Side-chain preferences of a minibinder against a BrnT family toxin

A lysine on a β-strand is the most distinctive residue of this site on the target, a BrnT family toxin from the Terrabacteria group. It offers a binder both a charged tip and a long aliphatic stem, next to a hydrophobic patch of leucine, isoleucine and valine with a largely charged rim.

Target sequence: MKIKRIDWTPDRINHIARHNISPEEVEEAAFDSPCVIQVLKQADRNPEQKIYRLLGRTSEGRYIVFIFIYEGHGVAYPVTARDMTPKERRYYLERLS

Starting sequence of the 64-residue minibinder: MESLFERLFREMQEIAERYGMPRNPEFFGDFAYALGLRPRTPEDEQEARALEEAFIEYARRRLQ

All structures and binding outcomes described here were computed, and none was measured. Each step mutated the best design so far, called the reference, and was compared with it.

In the starting design, the binder's first helix formed salt bridges from Arg7 to target Asp44 and from Glu11 to that lysine, Lys41. Its second helix laid Phe31, Ala34 and Leu35 across the hydrophobic patch, and Arg38 in the following loop paired with target Glu71.

In step 1, the binder carrying F27N/F31W was predicted to bind more strongly than the starting design. In the second helix, Phe27 had rested against target Arg82, which the smaller Asn27 only grazed. Trp31 kept the contact with target Leu40 but exchanged Ile67 for Lys41 and Ile51. Binder Tyr33 gained target Val79, while Ala34 lost target Ile69 and Arg38 lost its salt bridge. The broader ring may have suited the lysine stem, although neither mutation was tested alone. This variant became the reference.

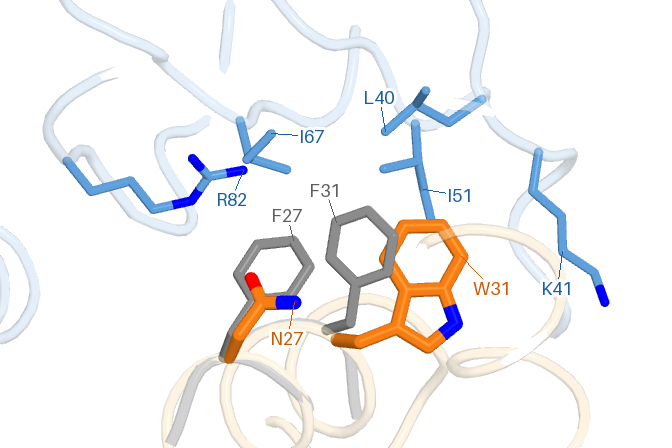
F27N/F31W near target Leu40, Lys41, Ile51, Ile67 and Arg82, with old side chains in gray, new ones in orange and target residues in blue. Throughout, dashed lines are the polar contacts of just the one model drawn; only those that persist from model to model count as bonds in the text.

Making L35S in step 2 raised predicted binding. Leu35, in the binder's second helix, had lain against target Lys41 and Ile51, whereas Ser35 made only a backbone hydrogen bond with target Asp44. Binder Arg38 left target Ile69 and formed salt bridges with target Asp7 and Glu71, and binder Arg7 came near the like charge of Lys41. A small side chain may have eased crowding beside Trp31, which touched the same target residues as the leucine had. L35S was carried forward.

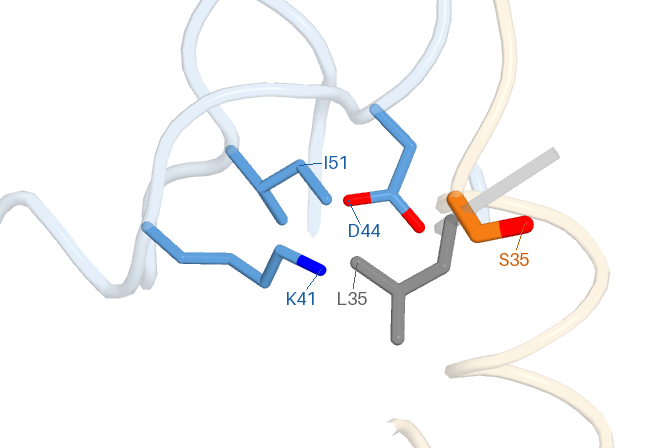
L35S beside target Lys41, Asp44 and Ile51.

The E11R/P39K variant of step 3 was expected to bind far more weakly than the reference. Binder Glu11 had paired with target Lys41, and the loop residue Pro39 had touched target Tyr77. The variant could not be placed reliably, so its contacts were unknown. Reversing the charge opposite the lysine and freeing a proline-stiffened loop were both plausible costs.

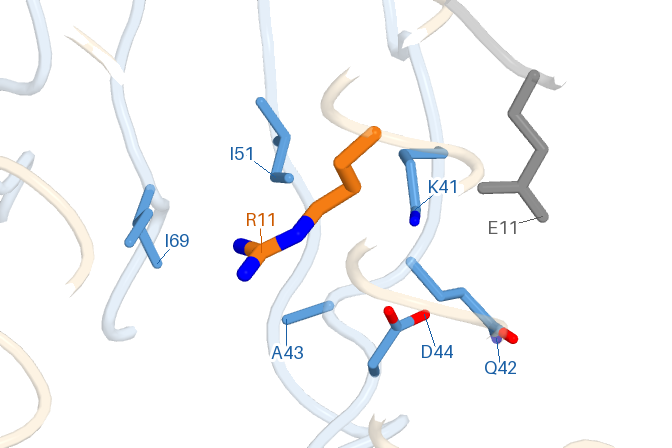
E11R laid onto the reference pose, near target Lys41, Asp44 and Ile51.

With N27S/W31Y in step 4, the design was predicted to be a far stronger binder than the reference. Ser27 gave up the marginal contact with target Arg82, and Tyr31 stayed against target Lys41 and Ile51 while releasing Leu40. The contacts did not explain so large a gain. Tyrosine may have covered the lysine stem with less bulk than tryptophan, but the two mutations could not be separated. Both joined Ser35 in the new reference.

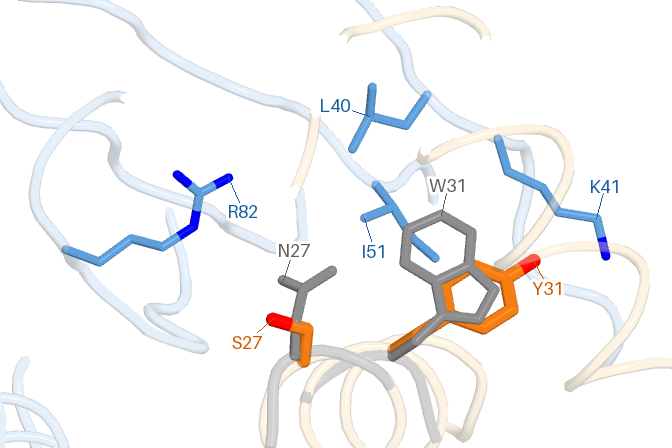
N27S/W31Y with target Leu40, Lys41, Ile51 and Arg82.

When R18K was made in step 5, computed binding fell sharply. Neither arginine nor lysine at this position in the binder's first helix touched the target consistently, and the charge was unchanged. The contacts offered no explanation, and Arg18 was kept.

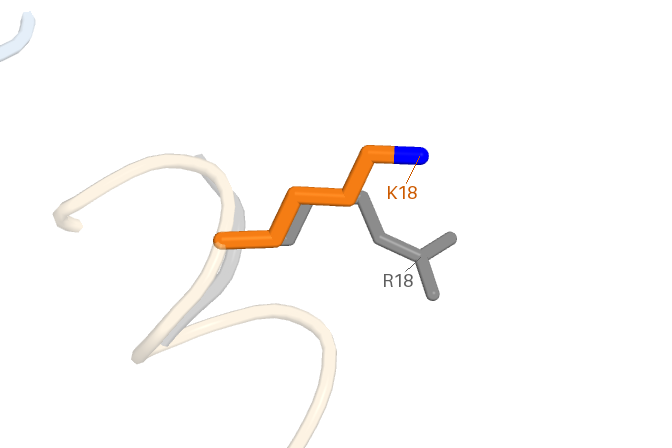
R18K, with no target residue close enough to be drawn.

In step 6, Y19F/R38F was expected to bind much less tightly than the reference. Phe19, in the first helix, kept the tyrosine's contacts with target Gln38, Leu40 and Arg53. Binder Arg38 had stretched along target Ile69, Glu71 and Tyr77, whereas Phe38 lay against target Ala43, Gln49, Ile51 and Ile69. The new hydrophobic contacts may have been a poor exchange for the salt bridge to Glu71, although Y19F could also have contributed.

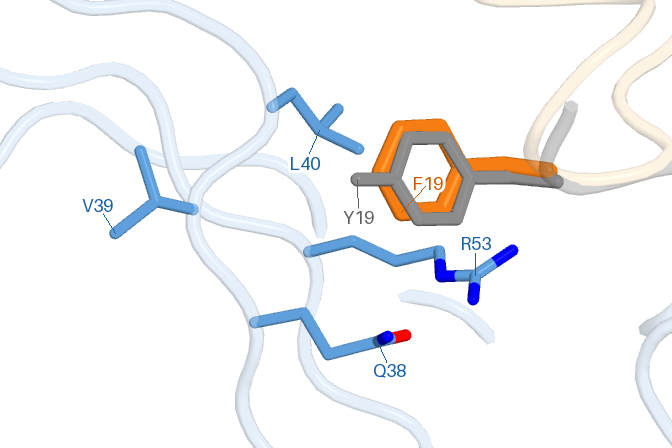
Y19F beside target Gln38, Val39, Leu40 and Arg53.

Carrying R7L in step 7, the binder was modelled as far weaker, and it had no dependable position on the target. Arg7, in its first helix, had formed a salt bridge with target Asp44 despite lying near Lys41. Leucine has neither the reach nor the charge for that pairing, which suggested that the attraction outweighed the nearby repulsion.

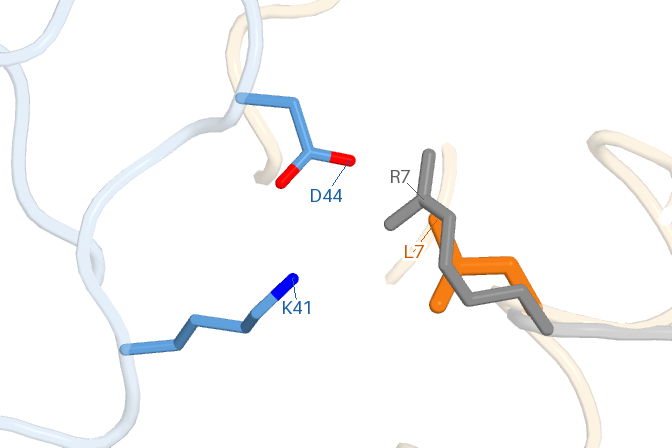
R7L laid onto the reference pose, with target Lys41 and Asp44.

Introducing P22D/S35E in step 8 greatly lowered predicted binding. Binder Pro22, in the loop after the first helix, had nestled against target Arg82 and Thr85, while Ser35 had only brushed target Asp44 and Ile51. No reliable complex emerged. The loop may have needed the rigid proline ring, and a glutamate would probably sit badly between an acid and a hydrophobic side chain.

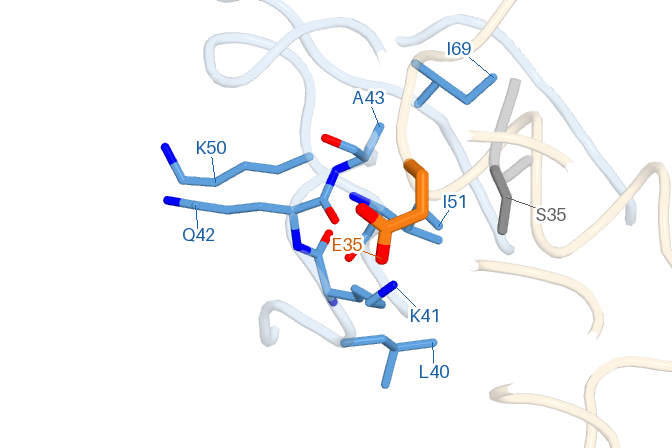
S35E laid onto the reference pose, near target Leu40, Lys41, Ile51 and Ile69.

The Y33E/L37D variant in step 9 was expected to hold the target far more weakly than the reference did. Binder Tyr33 had contacted target Arg12 and Val79, and Leu37 in the adjoining loop had leaned on target Arg45. Although both new acids might have paired with arginines, the variant's placement was uncertain. These arginines may serve better as surfaces for large uncharged side chains than as charge partners.

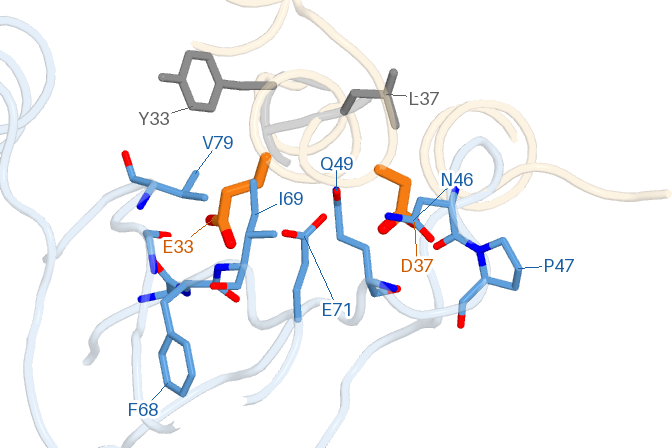
Y33E/L37D laid onto the reference pose, near target Asn46, Ile69, Glu71, Tyr77 and Val79.

With Y31W/R38F in step 10, the binder was predicted to be much weaker, and no trustworthy arrangement was obtained. The mutations enlarged the ring facing target Lys41 and Ile51 and removed the charge paired with target Glu71. The result agreed with steps 4 and 6, where designs with Tyr31 and Arg38 had fared better, but it isolated neither position.

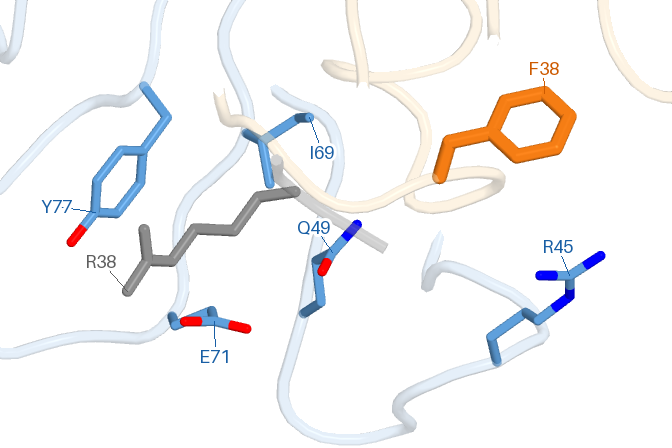
R38F laid onto the reference pose, near target Arg45, Ile69, Glu71 and Tyr77.

Making M21E/S35M in step 11 sent computed binding steeply down. Met21, in the binder's first loop, had touched target Leu40. Glu21 instead formed salt bridges with target Arg53 and Arg82, close to the like charge of Glu88. Met35 made fuller contact than serine with target Asp44 and Ile51, and binder Tyr19 gained a hydrogen bond to the backbone of target Val39. These additions may not have repaid the costs of uncovering Leu40, taking a carboxylate out of water or restoring bulk at position 35.

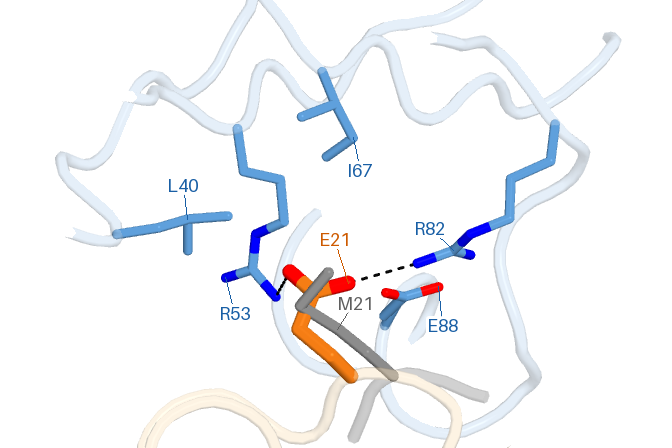
M21E among target Leu40, Arg53, Ile67, Arg82 and Glu88.

In step 12, I15N/D30T was expected to bind far less tightly than the reference. Binder Ile15 had covered target Leu40, and Asp30 had hydrogen-bonded to target His15 while touching Thr80. Neither replacement held a steady contact, and the binder adopted a different pose. Asparagine probably matched the leucine poorly, and threonine lacked the carboxylate that suited the histidine.

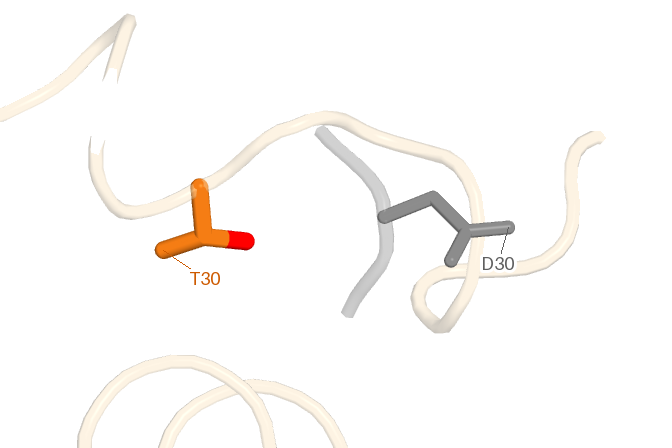
D30T with the old binder laid onto the new pose and no target residue close enough to be drawn.

The binder carrying Y19F/Y33F in step 13 was predicted to be far weaker than the reference. Each mutation removed only a hydroxyl group. Phe19 retained its neighbours, while Phe33 kept target Arg12 but lost Val79, and the pose shifted. One or both hydroxyls may have helped to seat the rings.

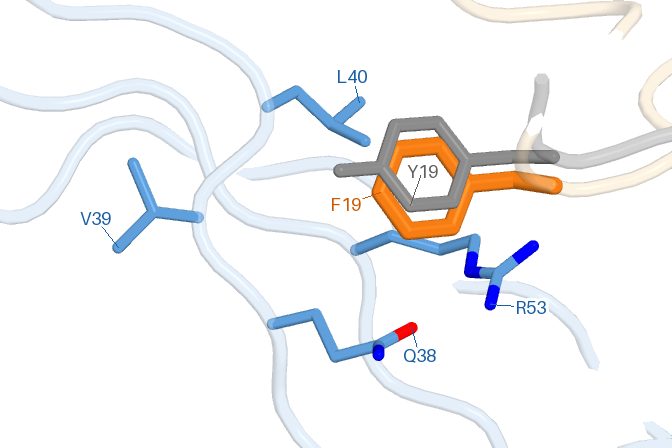
Y19F with target Gln38, Val39, Leu40 and Arg53.

When Y19F was made alone in step 14, predicted binding went down. The ring still met target Gln38, Leu40 and Arg53, and the backbone hydrogen bond to Arg53 remained, so the contacts did not account for the loss. In some other designs the hydroxyl reached the backbone of target Val39, which hinted at a polar role. The larger losses in steps 6 and 13 suggested that R38F and Y33F had added costs of their own.

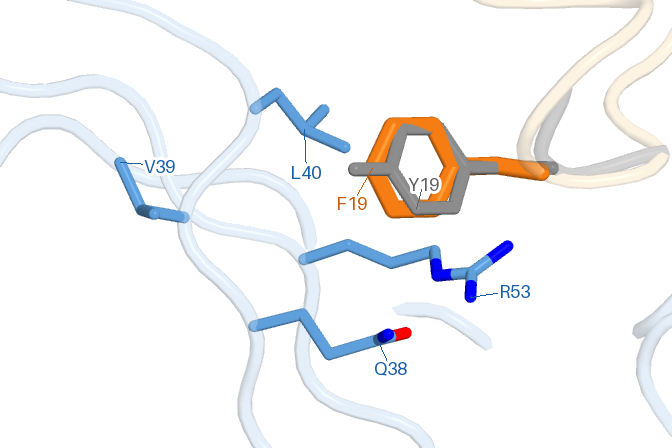
Y19F next to target Gln38, Val39, Leu40 and Arg53.

The D30R/R38L variant of step 15 was expected to bind much more weakly. Binder Asp30 had engaged target His15, and Arg38 had paired with target Glu71. The variant took up another pose, in which neither new side chain found a lasting partner. Arg30 was probably ill suited to the basic surroundings of His15, and Leu38 could not form a salt bridge.

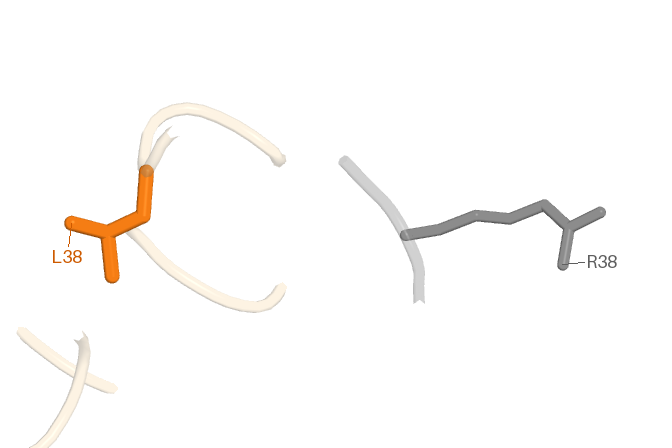
R38L with the old binder laid onto the new pose and no target residue near enough to be drawn.

Carrying E26N/L37N in step 16, the binder was computed to be far weaker than the reference. Glu26, in its second helix, had hydrogen-bonded to target His19, and Leu37 had rested on target Arg45. The variant's position was too uncertain to assign contacts. Asparagine may have been too short for the first role or too polar for the second.

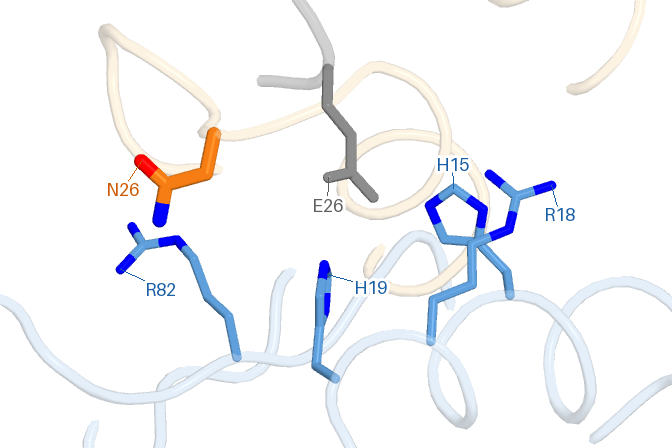
E26N laid onto the reference pose, with target His15, Arg18, His19 and Arg82.

Introducing G20E/A34L in step 17 cut predicted binding sharply. The backbone of Gly20, in the binder's first loop, had hydrogen-bonded to target Thr85, whereas Glu20 lay against target Lys87. Ala34 had fitted against target Ile51 and Val79, but Leu34 reached only Ile51. Binder Glu26 lost its bond to target His19, and Met21 replaced Tyr19 against target Arg53 as Tyr19 bonded to the Val39 backbone. The leucine may have been too large for the patch, or the loop may have needed glycine's backbone freedom.

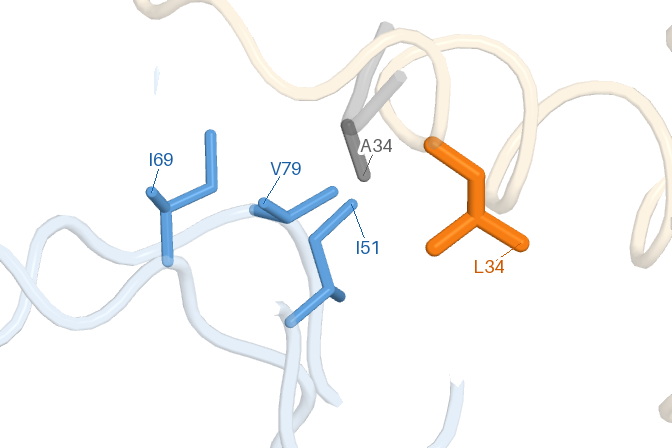
A34L beside target Ile51, Ile69 and Val79.

The best design overall was the reference from step 4. It differed from the start by F27S/F31Y/L35S and was predicted to bind far more strongly, with a confidently modelled interface.

Final sequence: MESLFERLFREMQEIAERYGMPRNPESFGDYAYASGLRPRTPEDEQEARALEEAFIEYARRRLQ

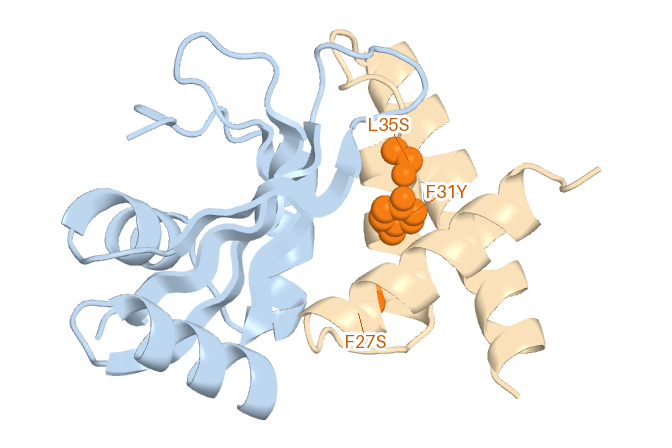
The final complex, with the target in pale blue, the binder in pale orange and the side chains that differ from the start as orange spheres.

Taken together, the predictions favored a binder that covered the target's strands with closely fitting side chains: Tyr31 on target Lys41 and Ile51, a small Ala34 on Ile51 and Val79, and hydrophobic Ile15 and Met21 on Leu40. They preferred tyrosine to phenylalanine at binder positions 19 and 33, and a small serine at 35 and possibly 27. At the rim they favored complementary partners, with binder Arg7, Glu11 and Arg38 opposite target Asp44, Lys41 and Glu71, and binder Glu26 and Asp30 opposite target His19 and His15. Single mutations supported Arg7, Tyr19, Ser35 and, for no evident reason, Arg18 in the binder, while the other preferences rested on paired changes. The predictions argued against removing or reversing the rim charges, adding bulk at binder positions 34 and 35, and placing acids at loop positions 20 to 22 and 37, even where a basic target residue lay within reach.